# Side-chain replacements in an antibody Fv against a DUF4304 protein

The starting design was an antibody Fv modelled against a DUF4304 domain-containing protein from Bacteroidota, with contacts from both VH and VL. Computation was the sole source of the structures and binding effects described here; nothing was measured.

Target sequence: MMTMLSNDVLKHFGFLVNEFGFVKLPEYHYVREIHNEFAGGGMIIKLTYDGGFWLNILVPKFDISPILNGEKRTVDYDNSLFKVYDLGNLDLDKKIYNAVSIENFSEKELWYYARLLRENPEILKGDLRKLKWKFWLLKKLRLR

Starting design: VH: DVQLQESGPSLVKPSQTLSLTCSVTGDSVASRSWSWIRKFPGNRLEYMGYVLSSGSTYYNPSLKSRISITRDTSKNQYYLDLNSVTTEDTATYYCANYPGDYWGQGTLVTVSA VL: DIVLTQSPATLSVTPGNSVSLSCRASQSVDFFLHWYQQKSHESPRLLIKAASDRESGIPSRFSGSGSGTDFTLSINSVETEDFGMYFCQQSLTNPLTFGGGTKLEIK

A model of the two together, with the target as the first chain:
Amino acid sequence: MMTMLSNDVLKHFGFLVNEFGFVKLPEYHYVREIHNEFAGGGMIIKLTYDGGFWLNILVPKFDISPILNGEKRTVDYDNSLFKVYDLGNLDLDKKIYNAVSIENFSEKELWYYARLLRENPEILKGDLRKLKWKFWLLKKLRLR
Amino acid sequence: DVQLQESGPSLVKPSQTLSLTCSVTGDSVASRSWSWIRKFPGNRLEYMGYVLSSGSTYYNPSLKSRISITRDTSKNQYYLDLNSVTTEDTATYYCANYPGDYWGQGTLVTVSA
Amino acid sequence: DIVLTQSPATLSVTPGNSVSLSCRASQSVDFFLHWYQQKSHESPRLLIKAASDRESGIPSRFSGSGSGTDFTLSINSVETEDFGMYFCQQSLTNPLTFGGGTKLEIK
């Protein structure tokens, strides 16, 4: 039986593939973490599960063709290989989050992260200036 | 509206390199991901590979040692090179965007001595 | 590689009747299954993306259903312009693969 975790990720983030031309990279496990990644727009969108989900946007400093062709990654959050935008540590907007009636907590996290990305299509098209500005703004909203 | 047009030779001799050009209008070749797909006699389609907007490439393992996909942003074109062709590479070749909502008209390439 | 098996290979239909075309995957492709039409001397045309999402400009008589391994393209009230080849394609796992096709022809 396919895991519900993998199906939920594909359900909520399949739009990256179907609408924005991202490619799904193979799921991998590191220690107790489950990693699902989508490559496109000059970035990798990564969902990490370890009792909850968080969202990272990774901007590679290298050609990812080997990864597309199935070569195993050797490091995760290495600043020498990626510029990392950690969106999973941002506070959720309680108003938006609480207005949605999704009973599964992990699915509600996926829905919220997918919505955050959908609201920023220029970032998904590779606008790194907007990514940096939006990341700064989202951090400011968390700190209020 | 995005438009794609294949160009290149219609006849290539065995052992030579097949080189095709896809000319893109209506959007920048650097802003999207692009594919090469071929249709063999008998209606079998093969997804040959793609290049992401970042320039990173994927190649079908059946072609990996022979295939290259490249881009020229100044000409707004992307290319297919297929080395060491045989008669089994005779097919209609299509360029398309990834995920596949825009296609070129296709070009038949025959590999024959 | 994920093998997509289309059936039947040929489907003869009188215009005005409805048909269903089958695509079965050798392993789950979730919703990452797309349908293309290809008429003689034309390029493939995307009809349905993500199992059920009709592409802009495609007539409403075309619909898609299914998920996982079993998918159906339905054509209500087939018109003469609908005759040709139909292919399914999966986009979940590299290498991306196509089905062998179904030829829709006039009875």

Residues are numbered sequentially along each chain, and antibody residues carry the prefix VH or VL. In CDR-H2, VH S56, T57 and Y59 hydrogen-bonded to the target stretch from D63 to N69, while VH L52 and Y58 lay against target L68. VH Y50 and Y98 met target V23. VL D30, F32 and L92 gathered around target L10, on a neighbouring helix.

## Trial 1: VL L92N

VL L92N replaced a CDR-L3 leucine that rested on target L10. Put simply, it was predicted to make the binder stick much less tightly. No reliable pose emerged, and the start remained the running best. A polar amide probably made a poor partner for the hydrophobic target leucine.

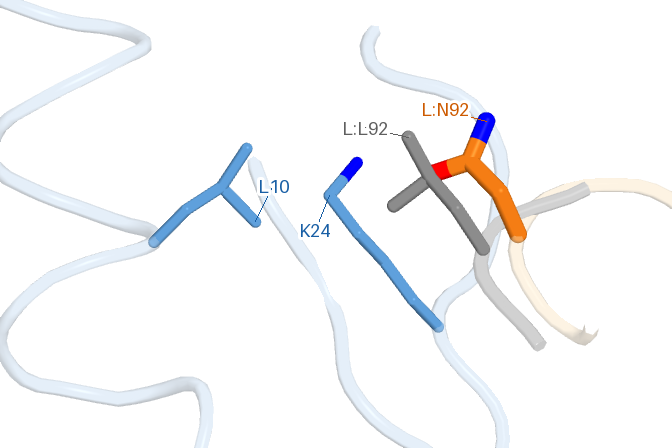
VL L92N beside target L10 and K24, with the old side chain gray, the new one orange and target residues blue. These views use one predicted model apiece and draw its polar contacts as dashes; some don't hold up in repeat predictions, and the text doesn't count them.

## Trial 2: VH L52P

VH L52P changed a leucine in contact with target L68. In the calculations, it appeared to compromise binding severely, leaving the complex without a credible pose. Proline may have both shortened the hydrophobic reach and distorted CDR-H2.

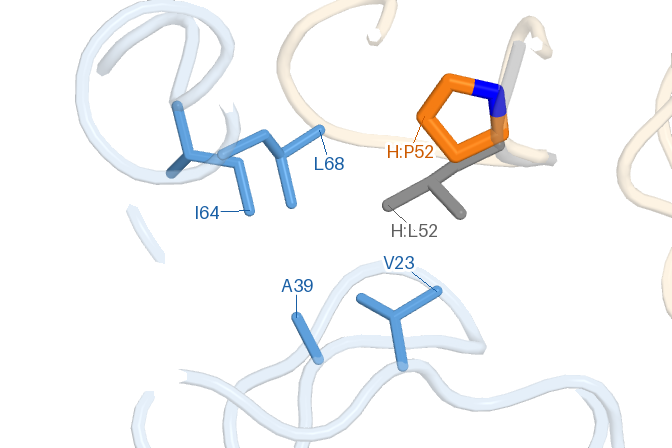
VH L52P laid onto the earlier pose, near target V23, I64 and L68.

## Trial 3: VL A50T

VL A50, in CDR-L2, only grazed target N18 and was replaced by threonine. The predicted effect on binding, judged against the running best, was a large reduction. The Fv could not be placed with confidence. So faint a contact explains little, although a branched side chain may have lacked room.

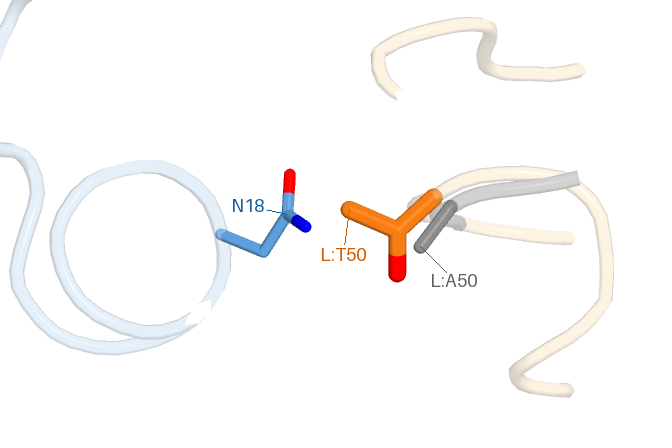
VL A50T laid onto the earlier pose, beside target N18.

## Trial 4: VL D30W and VL N94Y

VL D30W altered a contact with target L10, and VL N94Y a marginal one with target L68. The pair was predicted to make the binder hold far less tightly, and no dependable pose was found. Either large ring could have crowded the interface.

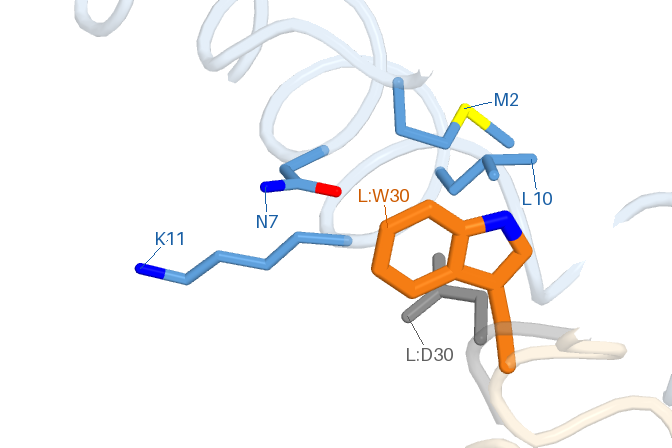
VL D30W with target M2, N7, L10 and K11.

## Trial 5: VH Y50A and VH Y98M

VH Y50A and Y98M removed tyrosines that both touched target V23, the latter also reaching target G21. In the model, they appeared to undermine binding badly. The pose became uncertain, perhaps because V23 lost too much cover at once, but the two effects could not be separated.

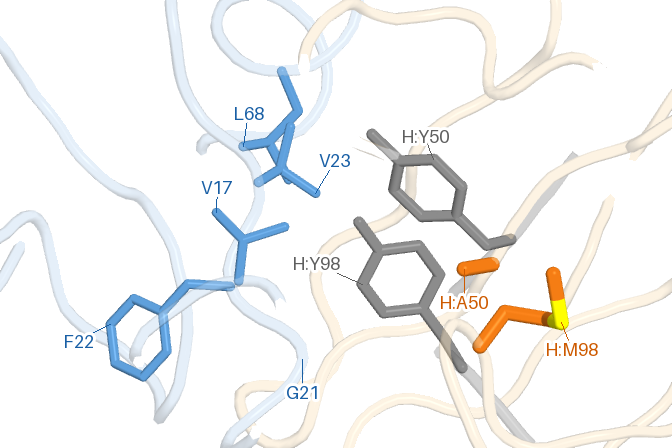
VH Y98M and Y50A around target G21, V23 and L68.

## Trial 6: VH Y98H and VL F31D

VH Y98H put a smaller ring where tyrosine had met target G21 and V23, while VL F31D changed a residue with no consistent target contact. The computed effect on binding was an improvement, and this variant became the running best. VH H98 kept the tyrosine's partners, and VL D31 brushed target N18. These modest differences did not explain the gain or show which replacement supplied it.

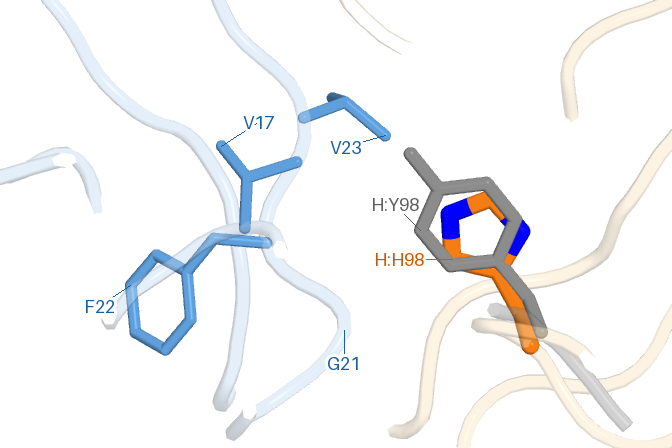
VH Y98H with target V17, G21, F22 and V23.

## Trial 7: VH P99F

VH P99F replaced a CDR-H3 proline that lightly touched target V17, N18 and G21. It was predicted to make the binder stick much less tightly. The phenylalanine nevertheless lay against target N18, E19, F20 and G21. Broader contact was thus no guarantee of a better fit, and the rigid ring may have been too bulky for this helix end.

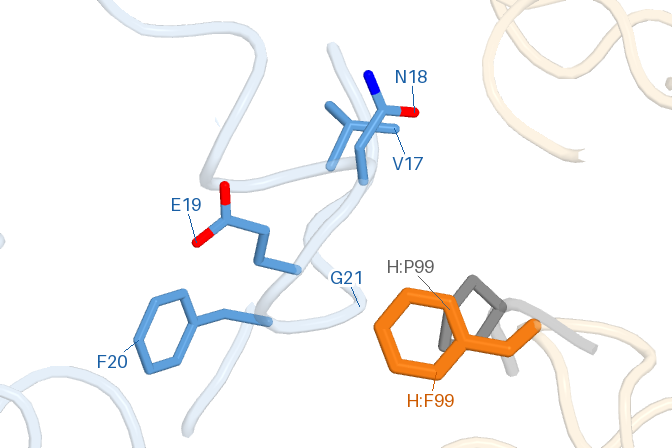
VH P99F beside the target stretch from V17 to G21.

## Trial 8: VH S56Y and VL S91Y

VH S56Y removed a serine that hydrogen-bonded to target D63 and the backbone of I64. VL S91Y enlarged one that skimmed target V17 and N18. Together they appeared to compromise predicted binding. The pose shifted, with VH Y56 now against target G42, while VL Y91 pressed on target V17 and N18 and hydrogen-bonded to the latter. The new contacts apparently did not repay the loss of the CDR-H2 serine's bonds.

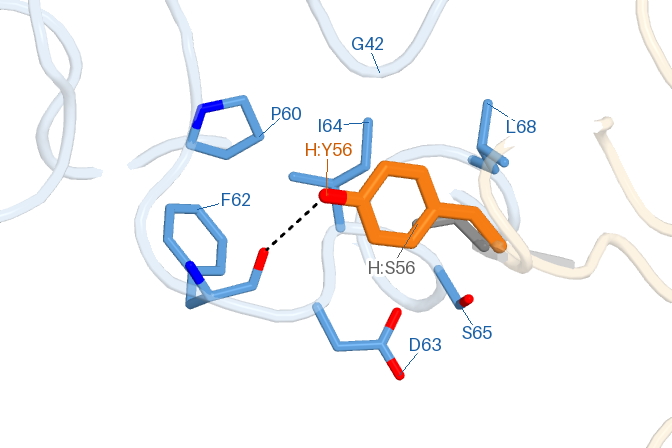
VH S56Y with target G42, D63, I64 and S65.

## Trial 9: VH S56Y and VL F32M

VH S56Y, again removing the bonds to target D63 and I64, was paired with VL F32M, whose original ring spanned target L10, G14, V17 and N18. The modelled effect was a large reduction in binding, with no trustworthy pose. Methionine may have covered the helix less well than a flat ring, though the tyrosine could equally have been responsible.

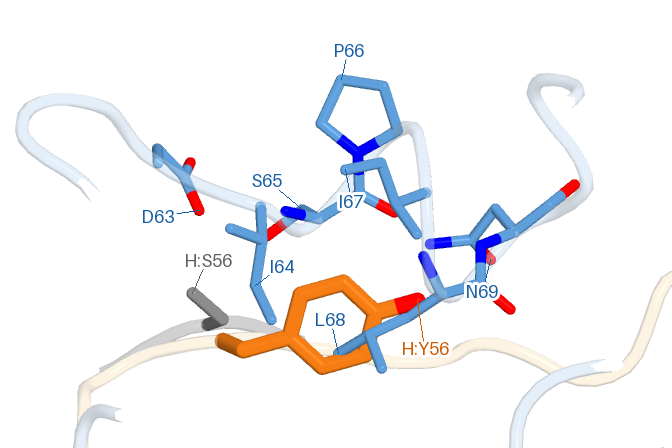
VH S56Y laid onto the earlier pose, near target D63, I64 and S65.

## Trial 10: VH T57Q and VH H98N

VH T57 bonded through its backbone to target S65 and N69, and through its side chain to S65; VH H98 touched target G21 and V23. With T57Q and H98N, the binder was predicted to stick about as before, and the running best stood. VH Q57 preserved the hydrogen bonds. VH N98 only grazed target G21, but VH S33 gained a bond to that glycine's backbone, possibly in compensation.

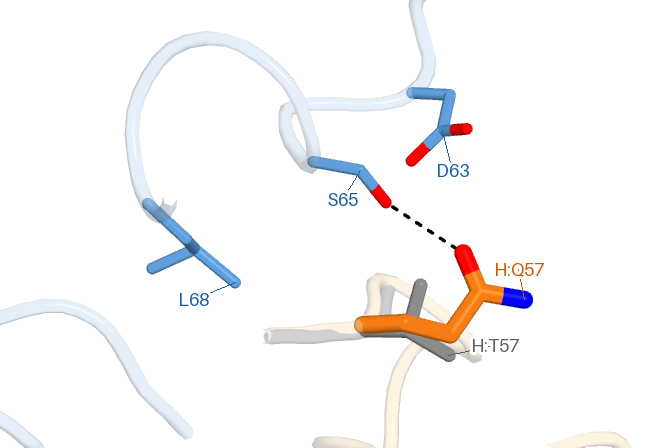
VH T57Q with target D63, S65 and L68.

## Trial 11: VH Y58E and VL L92I

VH Y58E replaced a ring lying on target L68 and N69, and VL L92I reshaped a leucine contacting target L10 and K24. In the calculations, the pair appeared to weaken binding greatly, and no convincing pose remained. A charge beside target L68 was a plausible cause, but isoleucine's different branching could also have mattered.

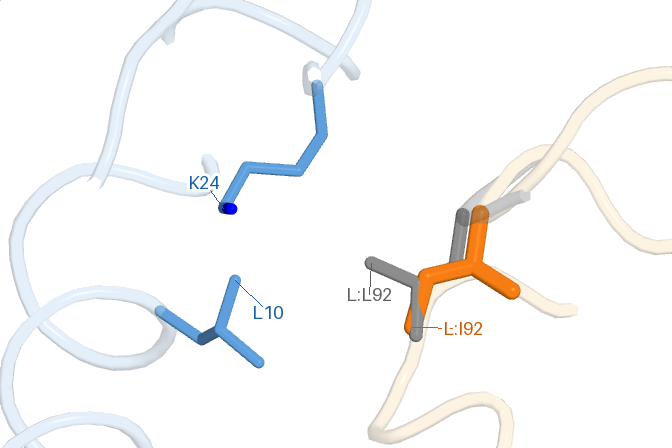
VL L92I laid onto the earlier pose, beside target L10 and K24.

## Trial 12: VH P99L

VH P99L returned to the proline that skimmed target V17, N18 and G21. Judged against the running best, the predicted effect on binding was an improvement, and the leucine was carried forward. It settled against target N18, E19 and G21. Smaller and more flexible than phenylalanine, it probably filled space that proline left empty without overcrowding it.

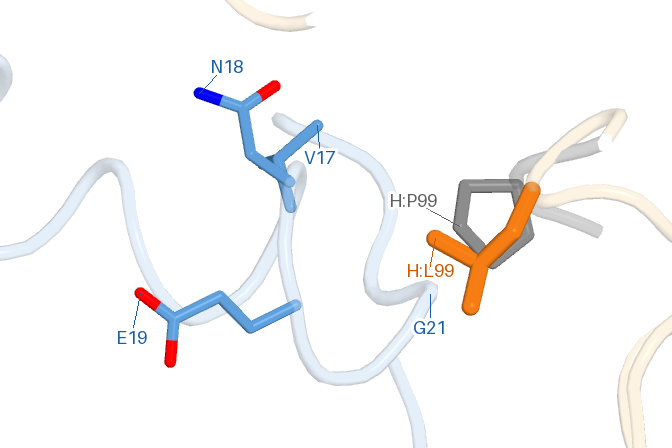
VH P99L with target V17, N18, E19 and G21.

## Trial 13: VH H98L and VL N94Q

VH H98L replaced a histidine now resting on target V23, and VL N94Q lengthened an amide that scarcely reached target L68. The pair was predicted to make the binder stick more tightly, and both were kept. VL Q94 hydrogen-bonded to the backbone of target L68, whereas VH L98 touched target G21 and V23 only lightly and VL F32 lost contact with target N18. Glutamine's extra reach offered a likely explanation, although it was never tested alone.

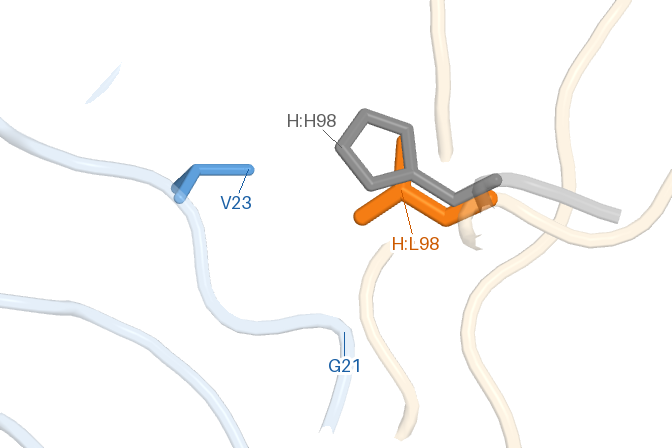
VH H98L beside target G21 and V23.

## Trial 14: VH S53R and VL S91K

VH S53R and VL S91K put long, positive side chains in place of serines that brushed target G41 and G42, and target V17 and N18, respectively. In the model, they appeared to compromise binding. VH R53 reached target K125 and bonded to its backbone, while VL K91 merely grazed target V17. Like charges near target K125, or a poorly accommodated VL lysine, may have outweighed the new bond.

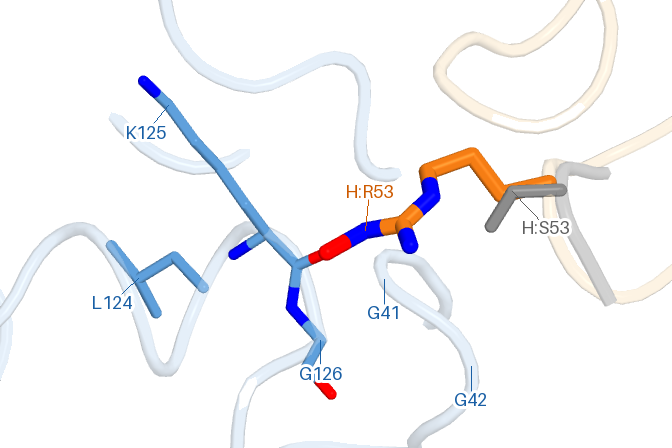
VH S53R with target G41, G42 and K125.

## Trial 15: VH Y50M and VH T57L

VH Y50M changed the ring on target V23, and VH T57L removed the hydroxyl bonded to target S65. The computed effect on binding was a large reduction. VH M50 still met target V23, now joined by VL Q94, and VH L57 kept its backbone bonds. However, the side-chain bond to target S65 disappeared, VH S56 lost its hold on target I64, and VL A50 left target N18. The pair seemed to loosen the interface beyond the replaced positions.

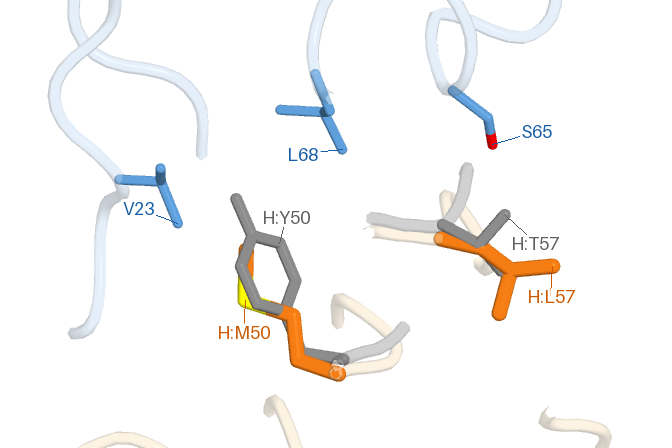
VH T57L and Y50M with target V23, S65 and L68.

## The final design and what the target favours

The best design came from trial 13 and carried VH Y98L, VH P99L, VL F31D and VL N94Q. It was predicted to bind far better than the start, with a confidently modelled interface that also included a salt bridge from framework VH K64 to target E71.

Final design: VH: DVQLQESGPSLVKPSQTLSLTCSVTGDSVASRSWSWIRKFPGNRLEYMGYVLSSGSTYYNPSLKSRISITRDTSKNQYYLDLNSVTTEDTATYYCANLLGDYWGQGTLVTVSA VL: DIVLTQSPATLSVTPGNSVSLSCRASQSVDDFLHWYQQKSHESPRLLIKAASDRESGIPSRFSGSGSGTDFTLSINSVETEDFGMYFCQQSLTQPLTFGGGTKLEIK

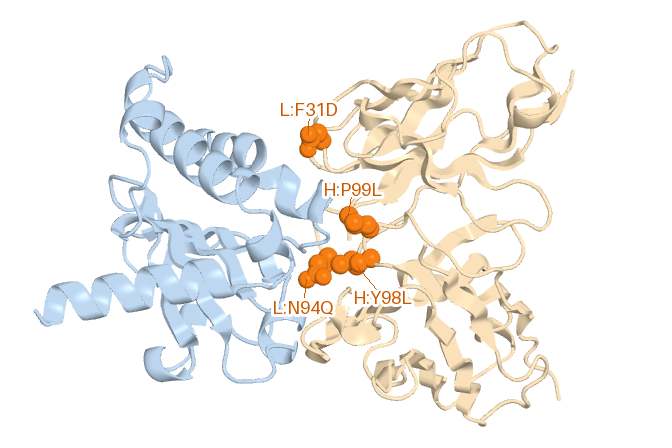
The final complex, with the target pale blue, the binder pale orange and side chains differing from the start as orange spheres.

The predictions favoured keeping the CDR-H2 hydrogen bonds to target D63, I64, S65 and N69, with serine at VH 56 and a hydrogen-bonding side chain at VH 57. They also favoured hydrophobic cover: VH Y50 on target V23, VH L52 and Y58 on target L68, and VL F32 and L92 on target L10. Much of this evidence came from paired replacements.

Near target E19 and G21, the models preferred a medium aliphatic side chain at VH 99, while VH 98 accepted several chemistries. At VL 94 they supported an amide long enough to reach the backbone of target L68. They argued against proline at VH 52, asparagine at VL 92, phenylalanine at VH 99 and threonine at VL 50, and, less certainly, against large side chains at VH 53 and 56 or VL 30 and 91.